Minibinder design against a Hypericibacter dihydrodipicolinate reductase

A glutamine, set between a glycine and a threonine on a strand, lay at the heart of the site on this target, dihydrodipicolinate reductase from Hypericibacter (the sequence may be one domain of it). The binder was a helical protein of 63 residues. Structures and effects on binding all came from prediction, not experiment.

Target: MTRLRSALLAGMAVTVFAIPATLQASPKGVQEILMGSEIQRLIVGHTLTGQTLKRGEFSDSYKTDGTFEGAGYSGTWTIQNNALCFEIKGQPDSKGCWQFGRDGNGFQLISEGKIVGAGSTAKANPDDL

Starting binder: MVEEITTLFEGLLKSKAPKDAKRAMARFKLYLIREALKTASEEDAAILRKIATELQRRLRENP

Predicted complex (target, then binder):
Amino acid sequence: MTRLRSALLAGMAVTVFAIPATLQASPKGVQEILMGSEIQRLIVGHTLTGQTLKRGEFSDSYKTDGTFEGAGYSGTWTIQNNALCFEIKGQPDSKGCWQFGRDGNGFQLISEGKIVGAGSTAKANPDDL
Amino acid sequence: MVEEITTLFEGLLKSKAPKDAKRAMARFKLYLIREALKTASEEDAAILRKIATELQRRLRENP
């Protein structure tokens, strides 16, 4: 009775390369367009702080009931065709839609195929929900 | 265009937004500068490059 002898596995010569992170580990700003469900997860229960050319700087808190609240104003939002569509109450000219492009720890705001702004989200204060 | 970018840059210096939002807004301004440089006069391009250099420095030093 001969003992079963497994074939020798080739030695693992793979080691983690000690490559400086500054040149090769830093991805270029690859724009990834978010799906509508991803936008909803990004903004609901969060405060969206950013700017656009049209609005300047803003900080809006998004709620599950389809409303948002900023400094001295509120509005409504929906997800349509993988875009966040919104209107500030009492401001019909505020109507618009943004696609979102991922950009590191933040995002780009896109309207009509153009980057029109940028921002990030942070978890909203639970009392504001 | 250059006046608008200069105003946005000055606003960013005074902004009280969270760090990640300020970084995203700085990258947006760099994008606007790169677009503006495509058609800028020599005088405007000099202003835009100074702003871009400072934005890039801030992004590198304040991760």

That glutamine was Q51. The binder laid its second helix across the target's strands, with M25 against G50, Q51 and E57, F28 against Q51, L53 and I115–A118, and K29 hydrogen-bonded to Q51. From the preceding loop, the binder's S15 hydrogen-bonded to E57 and P18 rested on T49. Every edit below was made in the binder and judged against the incumbent, the best design up to that point.

1. M25→N was predicted to be strongly deleterious. Methionine had spanned the target's G50, Q51 and E57, whereas asparagine reached only Q51, and the binder's F28 lost its own contact with that glutamine. A short, polar side chain probably could not cover the surface left open by the glycine.

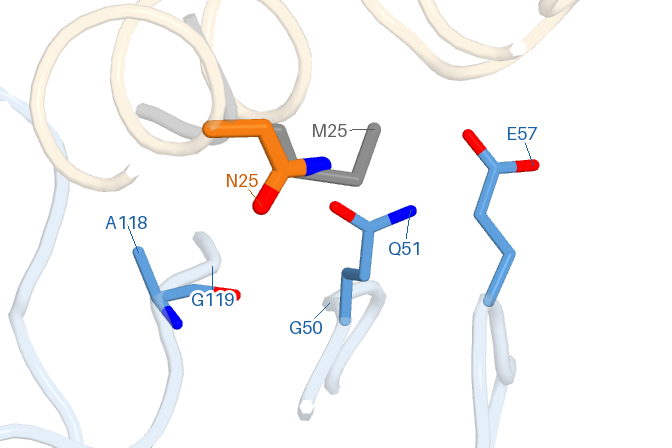
M25→N near G50, Q51 and E57, with the old side chain gray, the new one orange and target residues blue. These views use one predicted model apiece and draw its polar contacts as dashes; the discussion ignores those that don't recur across predictions.

2. L8→S + R27→M + K29→A came out neutral in the prediction. In helix 1, serine gained a hydrogen bond to the target's Q51, which leucine had only grazed. In helix 2, alanine gave up the lysine's bond to Q51, and methionine largely withdrew from the target's D103. Gains and losses may have cancelled, and the starting design stayed.

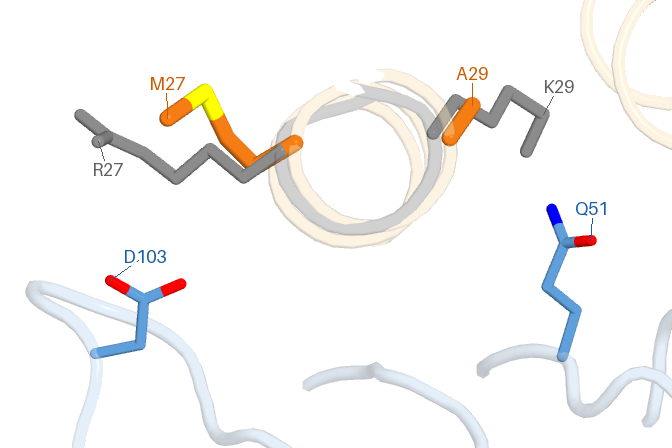
R27→M and K29→A, with the target's Q51 and D103.

3. Q56→R was predicted to be neutral and was not kept. Neither side chain at this position in helix 3 made lasting contact with the target.

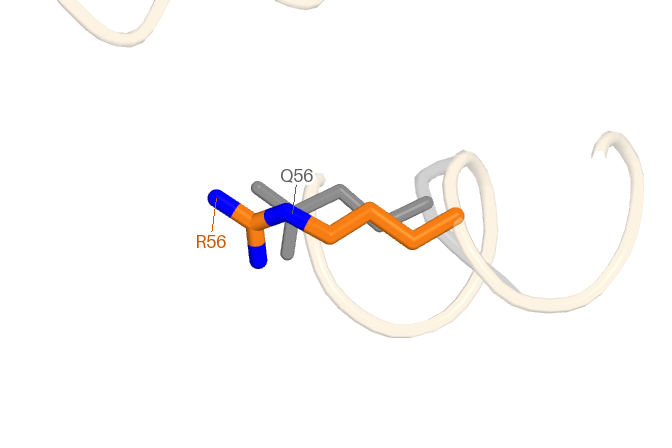
Q56→R, with no target residue near enough to draw.

4. D20→E + M25→K + Y31→K gave a much poorer predicted binder. The variant could not be placed reliably, so its contacts were unknown. Lysines replaced both the central methionine and the tyrosine that had lain on the target's I115; charge may have suited these packing positions badly, though the edits could not be separated.

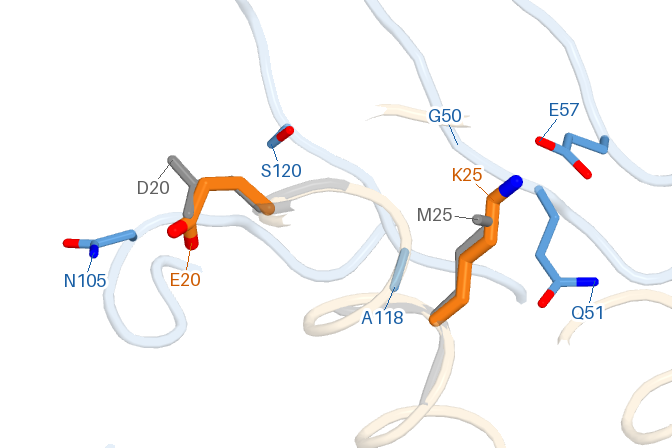
M25→K and D20→E laid onto the earlier design's pose, near the target's G50, Q51, E57, N105 and S120.

5. D20→E alone left predicted binding about the same. Aspartate, early in helix 2, had only brushed the target's N105 and S120, and the longer glutamate settled against N105. The edit was not retained, but its neutrality pointed to the lysines as the likelier trouble in variant 4.

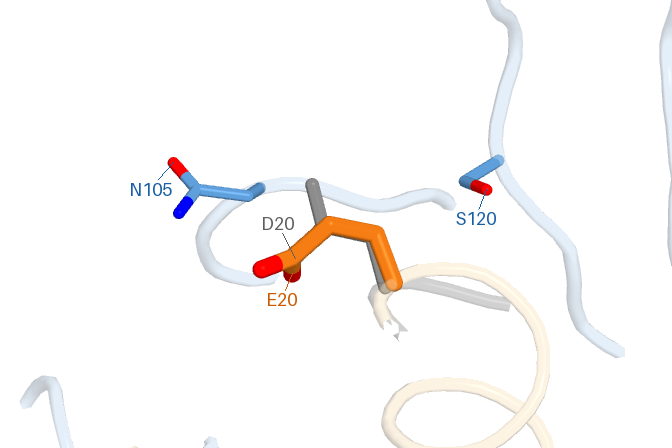
D20→E beside the target's N105 and S120.

6. F9→Y + D20→E + Q56→R was predicted to be beneficial and became the incumbent. The binder's E20 again lay against N105, while Y9 in helix 1 and R56 made no persistent target contact. The pose shifted, and in this model the binder's R27 formed a salt bridge with D103. The edited residues' own contacts did not explain the gain. D20→E and Q56→R had each been neutral, but F9→Y was never tried alone, so the credit belonged to the combination.

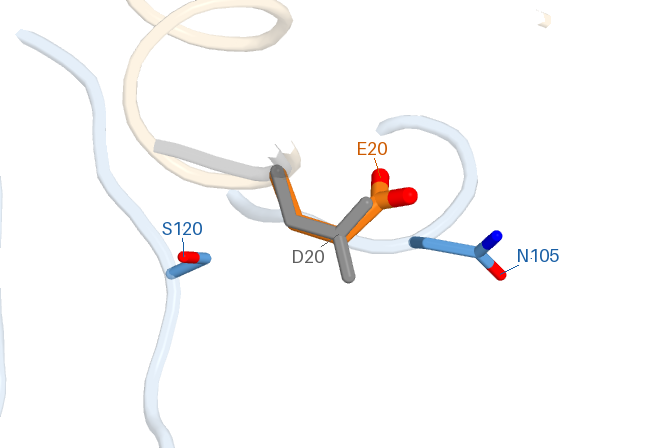
D20→E in this variant, with the target's N105 and S120.

7. E20→R + A24→I + K29→Y made a far poorer predicted binder. Arginine scarcely reached the target's N105, isoleucine added G106 to the alanine's contacts with A118 and G119, and tyrosine kept the hydrogen bond to Q51. The binder moved, gaining contact from M25 to A118 and a bond from Y31 to the I115 backbone, but S15 let go of E57, and P18 and A21 left T49. Bulk at position 24 may have levered the helix aside, although that edit was not isolated.

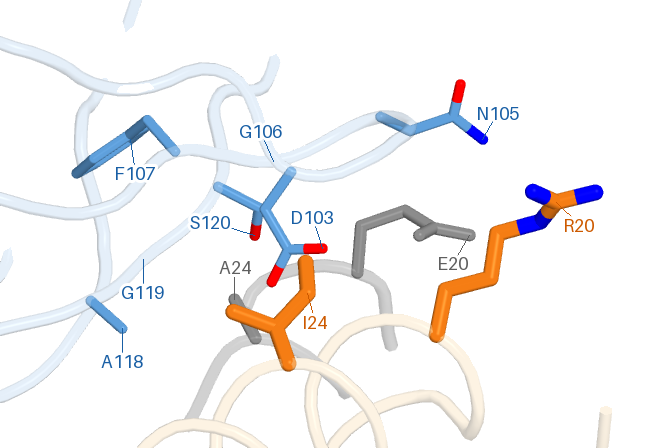
A24→I and E20→R, with target residues including N105, G106, A118 and G119.

8. With R27→L, the predicted effect was deleterious. Arginine had packed against the target's D103, paired with its charge and hydrogen-bonded to its backbone. Leucine could offer neither polar interaction and hardly met D103, and the pose shifted. Methionine had been tolerated here in variant 2, perhaps because the starting design had no salt bridge to lose, or because the other edits compensated.

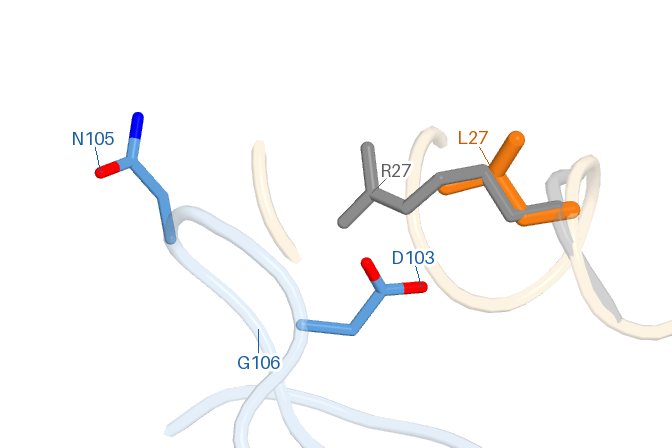
R27→L near the target's D103, N105 and G106.

9. T6→V was neutral for predicted binding. The pose moved, but this helix 1 position had no steady contact with the target as either residue, and the incumbent stood.

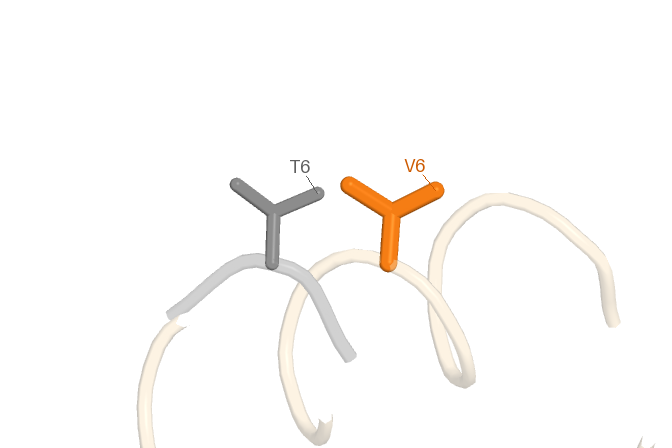
T6→V, too far from the target for any of its residues to be drawn.

10. S15→N + P18→L + M25→Q was predicted to be severely deleterious. No dependable pose emerged. The edits altered the serine bonded to the target's E57, the loop proline on T49 and the central methionine all at once, so none could be singled out.

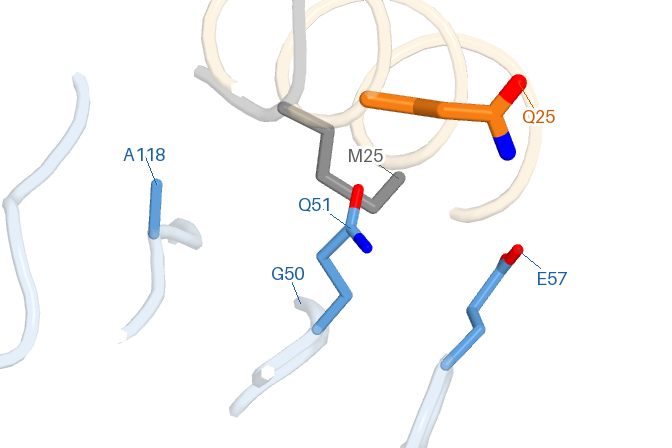
M25→Q laid onto the earlier design's pose, with the target's G50, Q51, E57 and A118.

11. L8→E + A21→V + M25→F also yielded a much poorer predicted binder. Its placement was again uncertain. Phenylalanine kept position 25 nonpolar, but a rigid ring may not fit where a flexible chain did. The added charge near the target's Q51, or the branching beside T49 and S120, could equally have contributed.

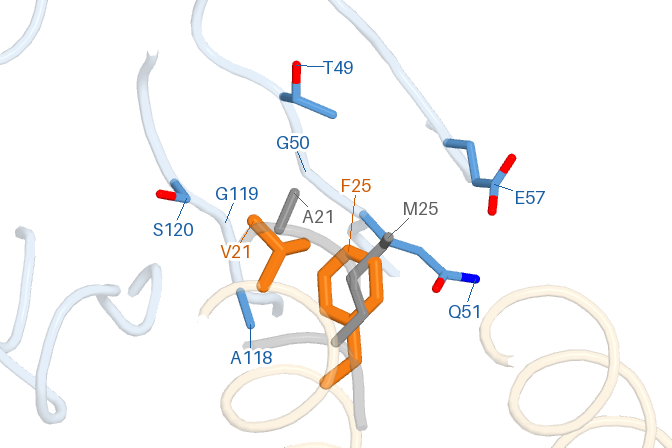
M25→F and A21→V, with target residues including T49, G50, Q51, E57 and S120.

12. K29→Q produced a better predicted binder and was carried forward as the incumbent. Like lysine, glutamine hydrogen-bonded to the target's Q51, but the pose adjusted. The binder's L8 now packed against Q51 and bonded to it through its own backbone, while F28 traded Q51 and L53 for T52. The shorter, uncharged amide may have let helix 1 draw closer.

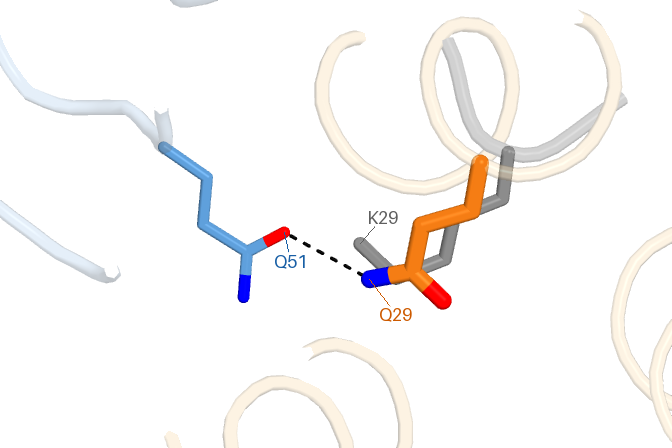
K29→Q beside the target's Q51.

13. M1→V + L8→N + F28→W was predicted to be highly deleterious. Valine lost a faint contact with the target's L53, and asparagine preserved the leucine's interactions with Q51. Tryptophan spread onto Q51 and L53 but came off I115. The larger ring was a plausible culprit, though not a proven one.

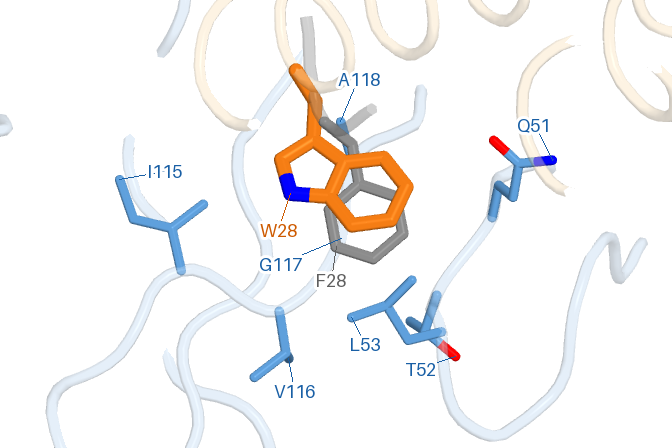
F28→W among the target's Q51, T52, L53 and I115–A118.

14. A21→R on its own gave a far poorer predicted binder. Alanine had sat on the target's T49, its backbone hydrogen-bonded to S120. Arginine bonded to S120 and the T49 backbone and reached G119. Elsewhere, despite some new contacts, the binder lost the bonds from L8 to Q51 and from S15 to E57, and A24 left A118. Accommodating the long side chain apparently disturbed the rest of the interface.

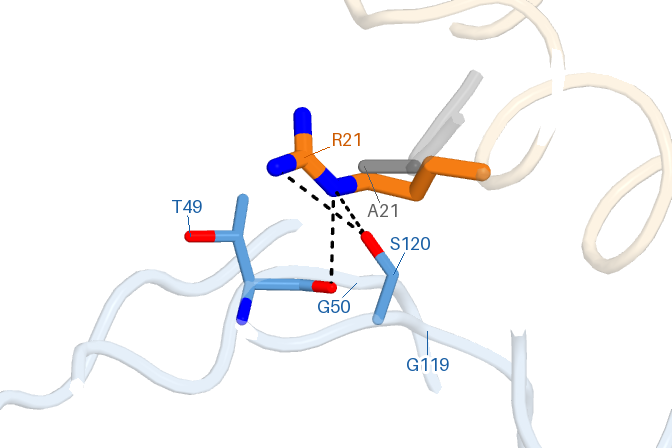
A21→R with the target's T49, G50, G119 and S120.

15. A21→V was predicted to be deleterious, though less so than arginine. Valine packed against the target's T49 and S120, but the backbone bond to S120 disappeared, as did the bond from the binder's R27 to the D103 backbone. Even modest bulk seemed to hinder the close approach that alanine allowed.

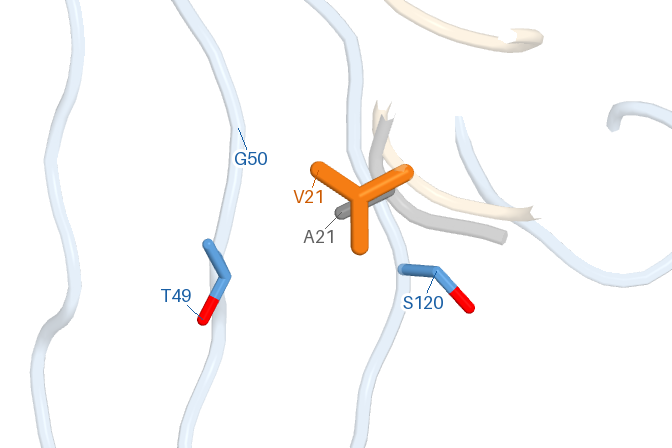
A21→V near the target's T49, G50 and S120.

16. L8→H + F28→W + Y31→L proved strongly deleterious in the prediction. Histidine kept the backbone bond to the target's Q51 but packed on L53 instead. Tryptophan again missed I115, and leucine only skimmed the isoleucine that tyrosine had covered. As in variant 13, weakened packing on I115 accompanied a large loss, without any one edit being isolated.

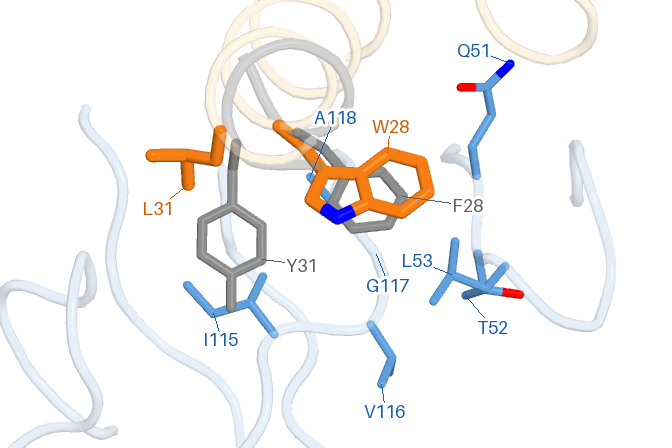
F28→W and Y31→L, with the target's Q51, T52, L53 and I115–A118.

17. L8→F was predicted to be neutral and was not adopted. The ring lay against the target's Q51 and L53 but lost the backbone bond, and the binder's F28 returned from T52 to Q51 and L53. Extra packing may have offset the missing bond.

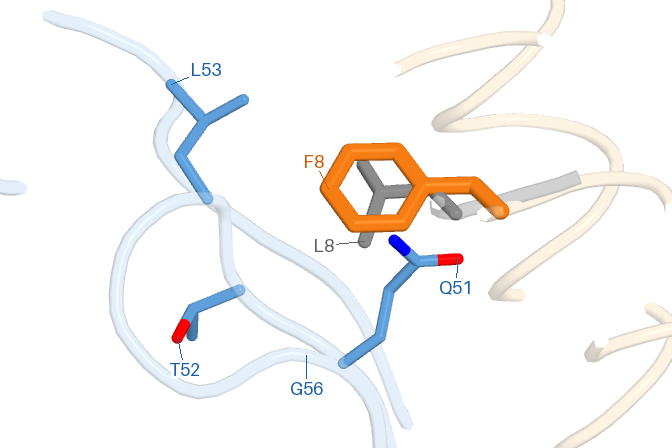
L8→F near the target's Q51, T52, L53 and G56.

The best design overall was variant 12, carrying F9→Y + D20→E + K29→Q + Q56→R. It was a far better predicted binder than the start, with a confidently modelled interface.

Final binder: MVEEITTLYEGLLKSKAPKEAKRAMARFQLYLIREALKTASEEDAAILRKIATELRRRLRENP

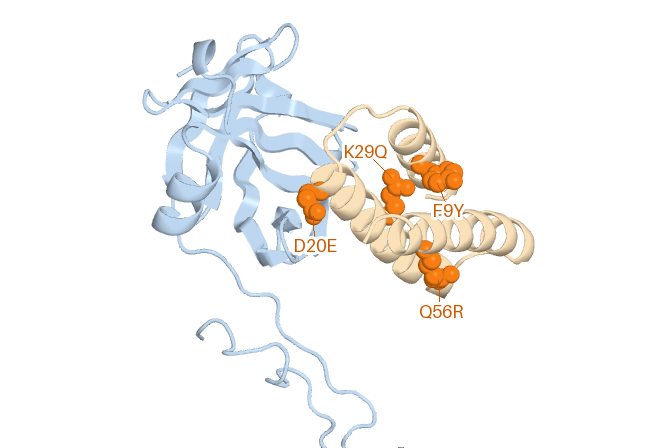
The final complex, with the target pale blue, the binder pale orange and the side chains changed from the start as orange spheres.

For this target, the predictions favored a helix lying close against the strands. They favored alanine at binder position 21 against T49 and S120, methionine at 25 across T49–Q51 and E57, and, less certainly, alanine at 24 over A118 and G119. The binder's F28 and Y31 covered the I115–A118 stretch, and L32 rested on L53. Polar partners suited the edges: glutamine at 29 for Q51, arginine at 27 for D103 and serine at 15 for E57. Position 8 accepted leucine or phenylalanine, and positions 6, 20 and 56 tolerated the single edits tried. The predictions argued against bulk at 21, a short polar residue at 25 and loss of the salt bridge at 27. Tryptophan at 28 and the other replacements at 25 were also suspect, though seen only alongside other edits.